# Side-chain swaps in a minibinder against a TonB-dependent receptor

The target is a TonB-dependent receptor from Bacteroidota, possibly one domain of it.

Target sequence: MNSCEVEHFYEAEITVVNDQGEPMPDFTVETTVEVDADYEPYREGVTNDMGKVSFSYYNVAILKVKACLICDPTTDNEDEIYGEALIVLEEDKIVPITVVVY

Starting binder: SEIRKKALEFLKKLERIAKKTMNGEEVIEELEEVMKEIEEEDFSPPLRNQLLSQAMQIMKLYEKKNQ

All structures and binding effects below are computed estimates, and none has been measured.

## 1. Leu8 to Met, Leu11 to Ala

True or false: swapping the starting binder's Leu8 to Met and Leu11 to Ala changes binding very little? False; predicted binding deteriorates, so the starting design remains the incumbent.

In helix 1, Leu11 rests against target Glu84, Ala85 and Leu86, whereas alanine keeps no steady contact. Position 8 shifts from target Glu84 to Tyr82. Lost nonpolar bulk at 11 is a plausible cause, though neither swap is tested alone.

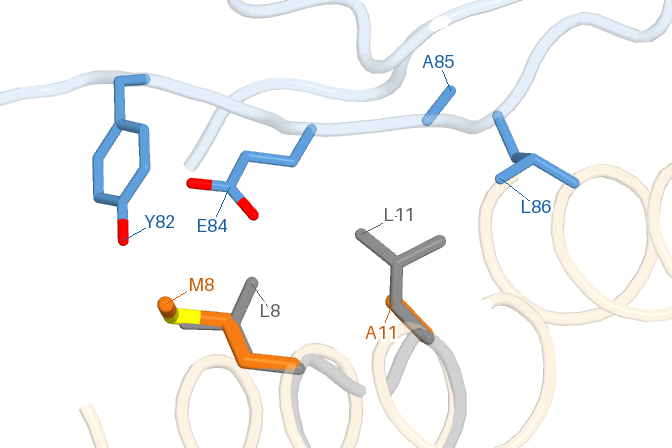
Leu11 to Ala and Leu8 to Met, with old side chains gray, new ones orange, and target Tyr82, Glu84, Ala85 and Leu86 blue. Here and below, any dashes link polar atoms that lie close in one sampled model; a bond that most other predictions lack is treated as absent in the text.

## 2. Gln50 to Arg, Leu61 to Tyr

Is the mutant with Gln50 to Arg and Leu61 to Tyr worth synthesizing for tighter binding? No, it is predicted to bind far worse.

In helix 3, Gln50 hydrogen-bonds to the backbone of target Glu84 and Val100, while Leu61 touches target Val88. The larger replacements may not fit, but the mutant cannot be placed reliably, so its contacts are unknown.

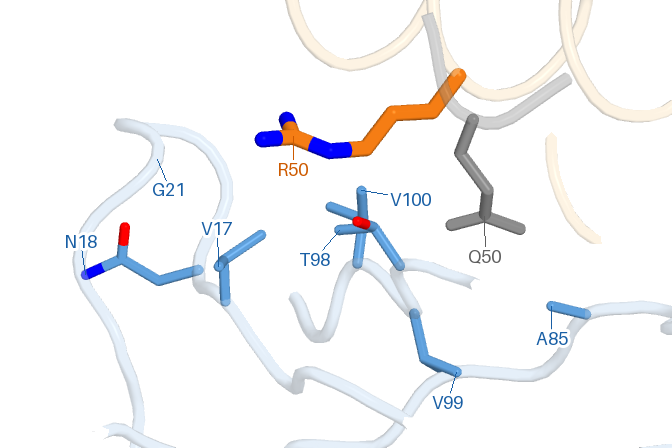
Gln50 to Arg, with target Ala85, Thr98 and Val100.

## 3. Arg4 to Ile, Ser44 to Asn

Do Arg4 to Ile and Ser44 to Asn weaken or strengthen binding? They weaken predicted binding greatly.

Arg4, in helix 1, hydrogen-bonds to the backbone of target Asn77, Glu80 and Tyr102 and lies against Tyr82 and Tyr102. Isoleucine keeps only the Tyr102 packing. Binder loop residue 44 merely grazes the target either way, so losing arginine's reach and hydrogen-bond donors seems the likelier cause.

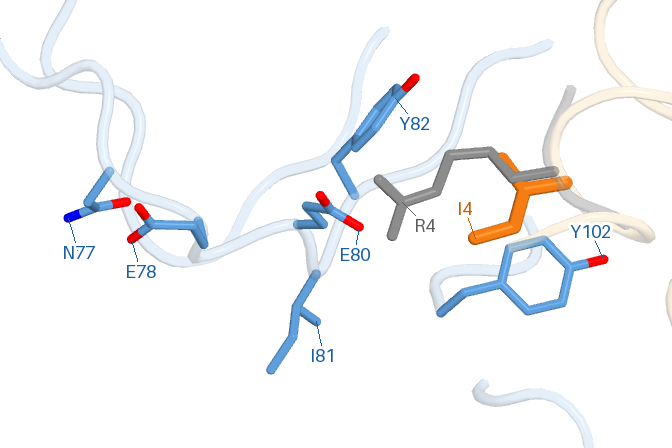
Arg4 to Ile, with target Asn77, Glu80, Tyr82 and Tyr102.

## 4. Arg4 to Lys, Leu8 to Gln

What outcome is expected from Arg4 to Lys with Leu8 to Gln? Modelled binding is comparable to that of the incumbent, which stays.

Lys4 still meets target Tyr82 and Tyr102 and bonds to the latter's backbone, suggesting that another long cation can serve. Gln8 trades packing against target Glu84 for a hydrogen bond to Tyr82. That may offset losses, including binder Glu15's salt bridge to target Lys64.

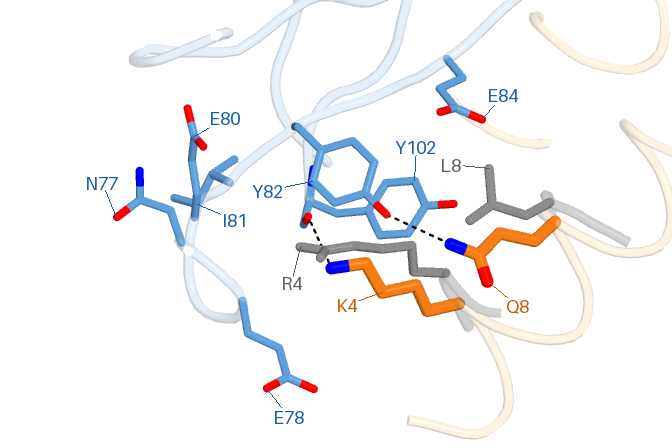
Arg4 to Lys and Leu8 to Gln, with target Tyr82, Glu84 and Tyr102.

## 5. Gln50 to Leu

Is the Gln50 to Leu mutant a stronger binder? No, it is computed to be much weaker.

Leucine touches target Ala85 and Val100 but cannot hydrogen-bond to the Glu84 and Val100 backbone. Binder Pro46, Gln54 and Gln57 also lose packing. A bulky nonpolar group beside unpaired backbone atoms may unsettle helix 3.

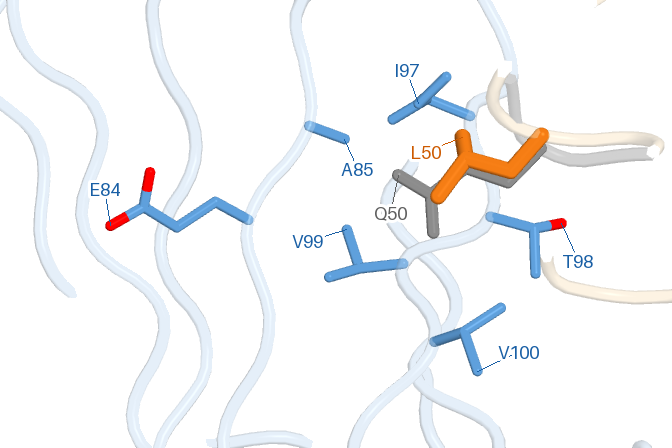
Gln50 to Leu, with target Glu84, Ala85 and Val100.

## 6. Gln54 to Glu, Lys60 to Arg

True or false: Gln54 to Glu with Lys60 to Arg leaves binding nearly unchanged? False; predicted binding improves, and this mutant becomes the incumbent.

Both helix 3 positions keep their partners. Glu54 lies against target Ala85, Leu86 and Ile97 and bonds to the Leu86 backbone, while Arg60 salt-bridges target Glu90. Binder Gln57 gains a bond to the Leu86 backbone, and binder Pro46 reaches target Gln20. The helix may sit better, though neither swap can be credited alone.

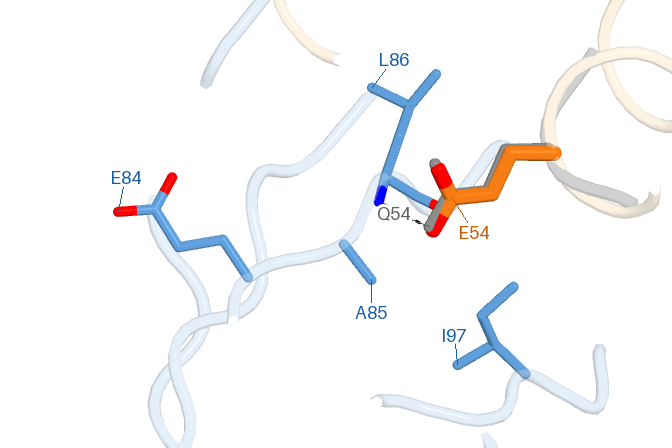
Gln54 to Glu, with target Ala85, Leu86 and Ile97.

## 7. Leu14 to Asp, Glu15 to Gln

Would a mutant with Leu14 to Asp and Glu15 to Gln be worth making? No, its expected binding is far worse.

Position 14 still just brushes target Leu86, and Gln15 stays against target Glu34 without the charge repulsion. Yet binder Arg4, Lys19 and Met22 lose contacts, so perhaps a charge replacing leucine disturbs helix 1.

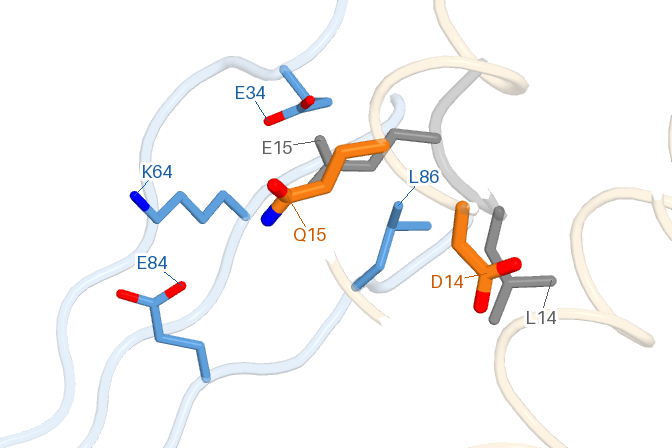
Glu15 to Gln and Leu14 to Asp, with target Glu34, Lys64 and Leu86.

## 8. Gln57 to Met, Glu63 to Asp

Do Gln57 to Met and Glu63 to Asp loosen or tighten binding? Neither; predicted binding holds steady, and the incumbent stays.

Methionine gives up backbone hydrogen bonds to target Leu86 and Val88 but still covers Ile87 and Val88. Flexible nonpolar packing may compensate. Binder position 63 has no lasting target contact in either form.

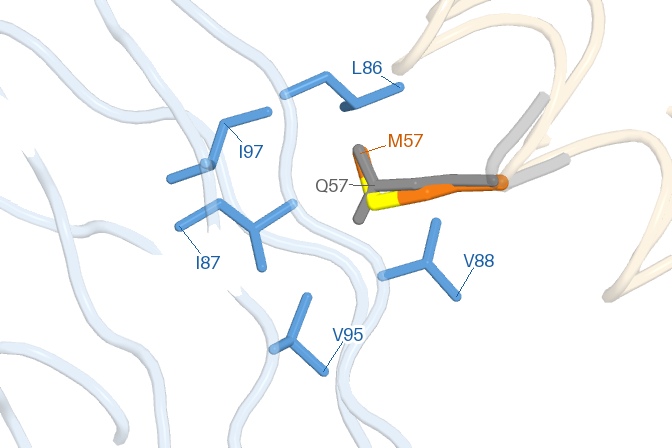
Gln57 to Met, with target Leu86, Ile87 and Val88.

## 9. Gln50 to Ala, Lys64 to Asn

How should binder swaps Gln50 to Ala and Lys64 to Asn compare with the incumbent? Expected binding is about equal, and neither is kept.

Ala50 loses the backbone bonds to target Glu84 and Val100, and Asn64 loses a salt bridge to target Glu90. The contacts do not explain why this costs so little.

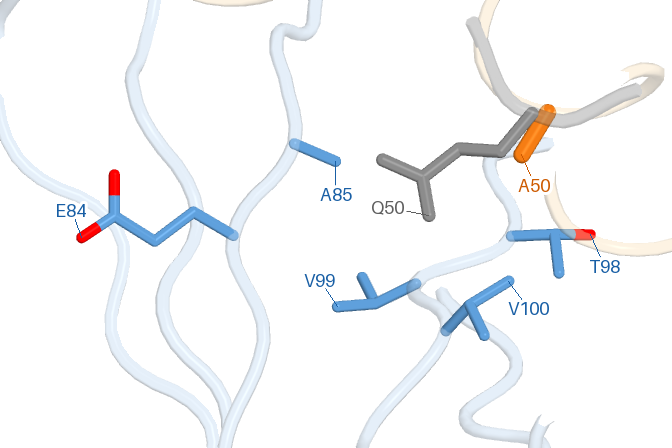
Gln50 to Ala, with target Glu84, Thr98 and Val100.

## 10. Lys19 to Leu

Does Lys19 to Leu make a stronger binder? No, it is modelled to bind about as well, so lysine stays.

Either side chain leans from helix 1 onto target Val35, suggesting that this contact needs no positive charge.

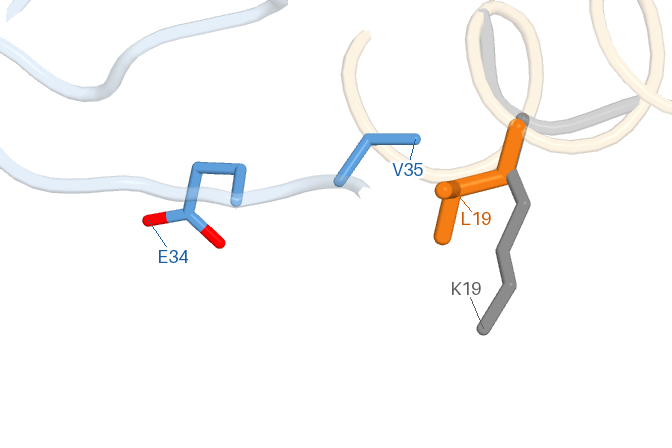
Lys19 to Leu, with target Glu34 and Val35.

## 11. Lys19 to Tyr, Lys64 to Arg

True or false: binder swaps Lys19 to Tyr and Lys64 to Arg hardly affect binding? False; computed binding improves, and both join the incumbent.

Tyr19 keeps the contact with target Val35, while Arg64 adds packing to its salt bridge with target Glu90. The broad ring and flat guanidinium group may each offer more contact surface, but their contributions are not separated.

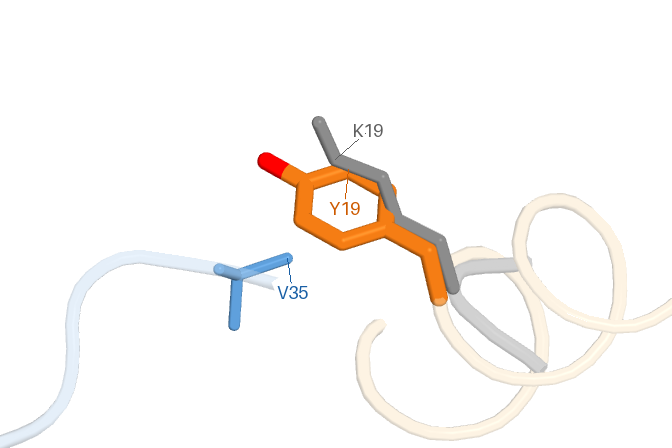
Lys19 to Tyr, with target Val35.

## 12. Ala7 to Leu, Glu54 to Lys

For tighter binding, is Ala7 to Leu with Glu54 to Lys worth synthesizing? No, the prediction is far worse.

Ala7, in helix 1, only skims target Tyr102, while Glu54 bonds to the target's Leu86 backbone. Lysine cannot accept a hydrogen bond as glutamate and glutamine can, and leucine might crowd position 7. Both ideas are tentative, since the mutant's placement is uncertain.

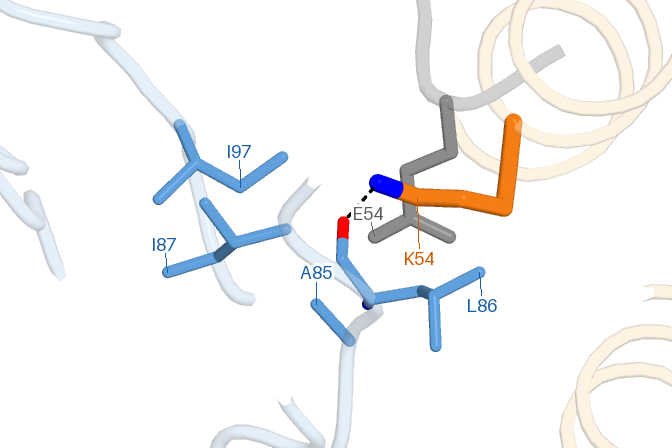
Glu54 to Lys, with target Ala85, Leu86 and Ile97.

## 13. Asn49 to Asp

Does Asn49 to Asp weaken or strengthen binding? It strengthens predicted binding and is carried forward.

Neither residue at this helix 3 position steadily touches the target. Elsewhere, binder Arg4 exchanges backbone bonds to target Asn77 and Glu80 for bonding to the Tyr82 backbone. The effect may be indirect, as the contacts offer no clear explanation.

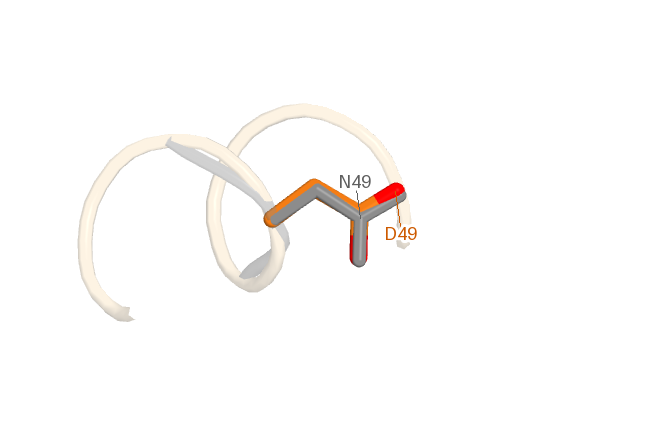
Asn49 to Asp, with no target residue near enough to draw.

## 14. Arg4 to Tyr, Gln57 to Phe

What is expected of Arg4 to Tyr with Gln57 to Phe? Modelled binding is severely impaired.

Tyr4 retains only packing against target Tyr102. Phe57 spreads over target Val88, Val95, Pro96 and Ile97 but leaves Ile87. Both positions lose their backbone bonds. Since methionine at 57 manages without them, the damage more likely comes from losing Arg4 or from the rings' fit.

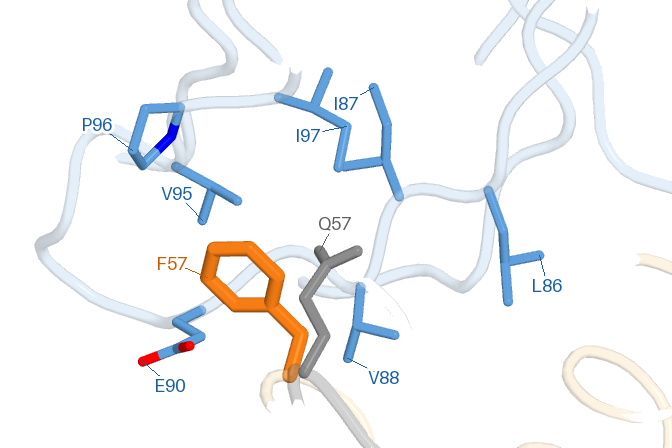
Gln57 to Phe, with target Val88, Val95, Pro96 and Ile97.

## 15. Gln50 to Ala

Is the mutant with only Gln50 to Ala a stronger binder? No, it is predicted to be weaker.

Alanine scarcely reaches target Thr98 and Val100 and forfeits the Glu84 and Val100 backbone bonds, which probably matter here. Mutant 9 tolerates this swap alongside Asn64 in an earlier incumbent, so its cost seems to depend on the surrounding sequence.

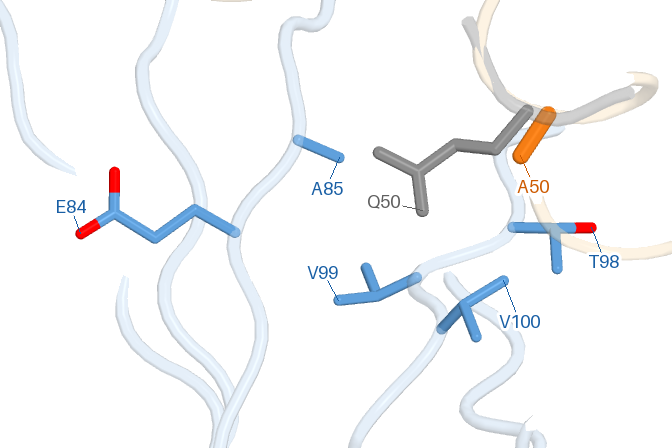
Gln50 to Ala, with target Glu84, Thr98 and Val100.

## 16. Leu47 to Val, Gln57 to Val

True or false: Leu47 to Val with Gln57 to Val makes little difference? False; computed binding deteriorates sharply.

Val47 still touches target Val100 and Tyr102. Val57 keeps target Val88 but loses Ile87 and the backbone bonds. Valine is short and beta-branched, so these swaps may both thin the packing and destabilize helix 3.

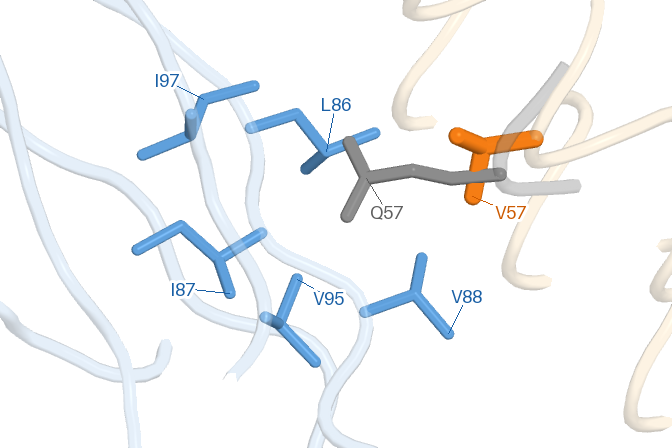
Gln57 to Val, with target Leu86, Ile87 and Val88.

## 17. Glu15 to Lys, Gln57 to Asp

Does a mutant with Glu15 to Lys and Gln57 to Asp merit synthesis? No, it is expected to bind worse.

Lys15 turns repulsion from target Glu34 into a salt bridge, though it leaves target Lys64 and Leu86. Asp57 loses the backbone bonds and target Ile87, and brings negative charge near target Glu90. These costs plausibly outweigh the new bridge.

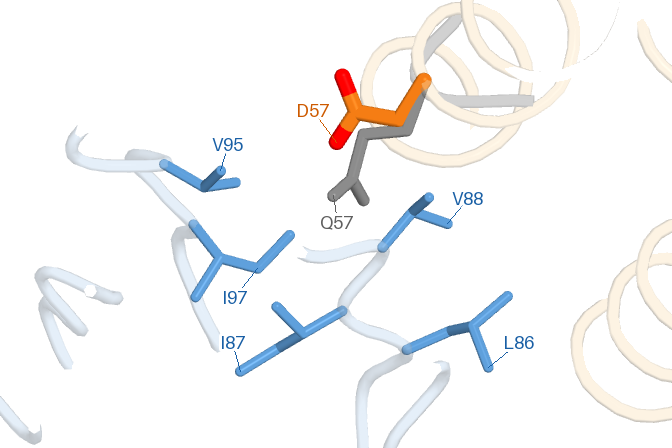
Gln57 to Asp, with target Leu86, Ile87 and Val88.

## 18. Arg4 to Asn, Ser44 to Tyr

Do Arg4 to Asn and Ser44 to Tyr strengthen or weaken binding? They weaken it greatly in the prediction.

Asn4 touches only target Tyr102, without arginine's backbone bonds. Tyr44 lies against target Asp19 and Tyr102 but loses serine's hydrogen bond to Asp19. Either loss could contribute.

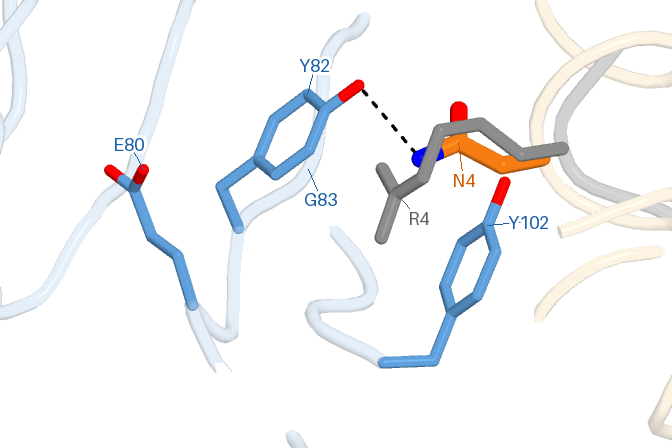
Arg4 to Asn, with target Tyr82 and Tyr102.

## What the target wants

The best design is mutant 13, predicted to bind far better than the start. It carries Lys19 to Tyr, Asn49 to Asp, Gln54 to Glu, Lys60 to Arg and Lys64 to Arg.

Final binder: SEIRKKALEFLKKLERIAYKTMNGEEVIEELEEVMKEIEEEDFSPPLRDQLLSEAMQIMRLYERKNQ

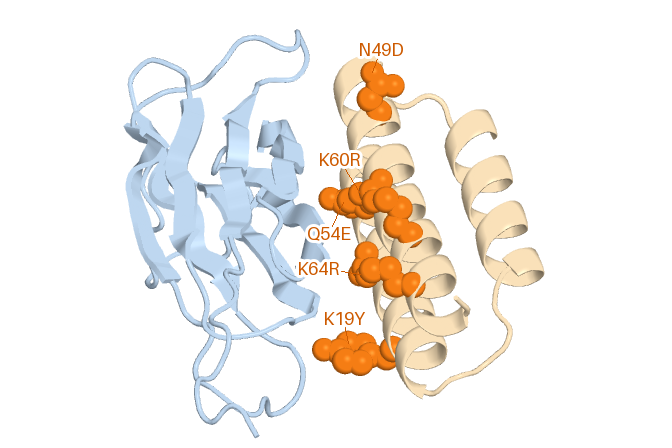
The final complex, with the target pale blue, the binder pale orange and side chains that differ from the start as orange spheres.

The predictions favor side chains that hydrogen-bond to the backbone of the target's strands: Arg4 at target Tyr82 and Tyr102, Gln50 at Glu84 and Val100, Glu54 at Leu86, and Gln57 at Leu86 and Val88. Lysine at 4 and methionine at 57, both long and flexible, appear tolerable.

Around these, the favored binder keeps leucines at 8, 11, 47 and 61 for packing, tyrosine at 19 against target Val35 and Ile62, and arginines at 60 and 64 beside target Glu90. Asp49 helps without steady target contact.

The predictions disfavor leucine at 50 and, in the final sequence, alanine there. Paired swaps, which are less conclusive, also argue against uncharged residues at 4, alanine at 11, aspartate at 14, arginine at 50, lysine at 54, and short or aromatic side chains at 57.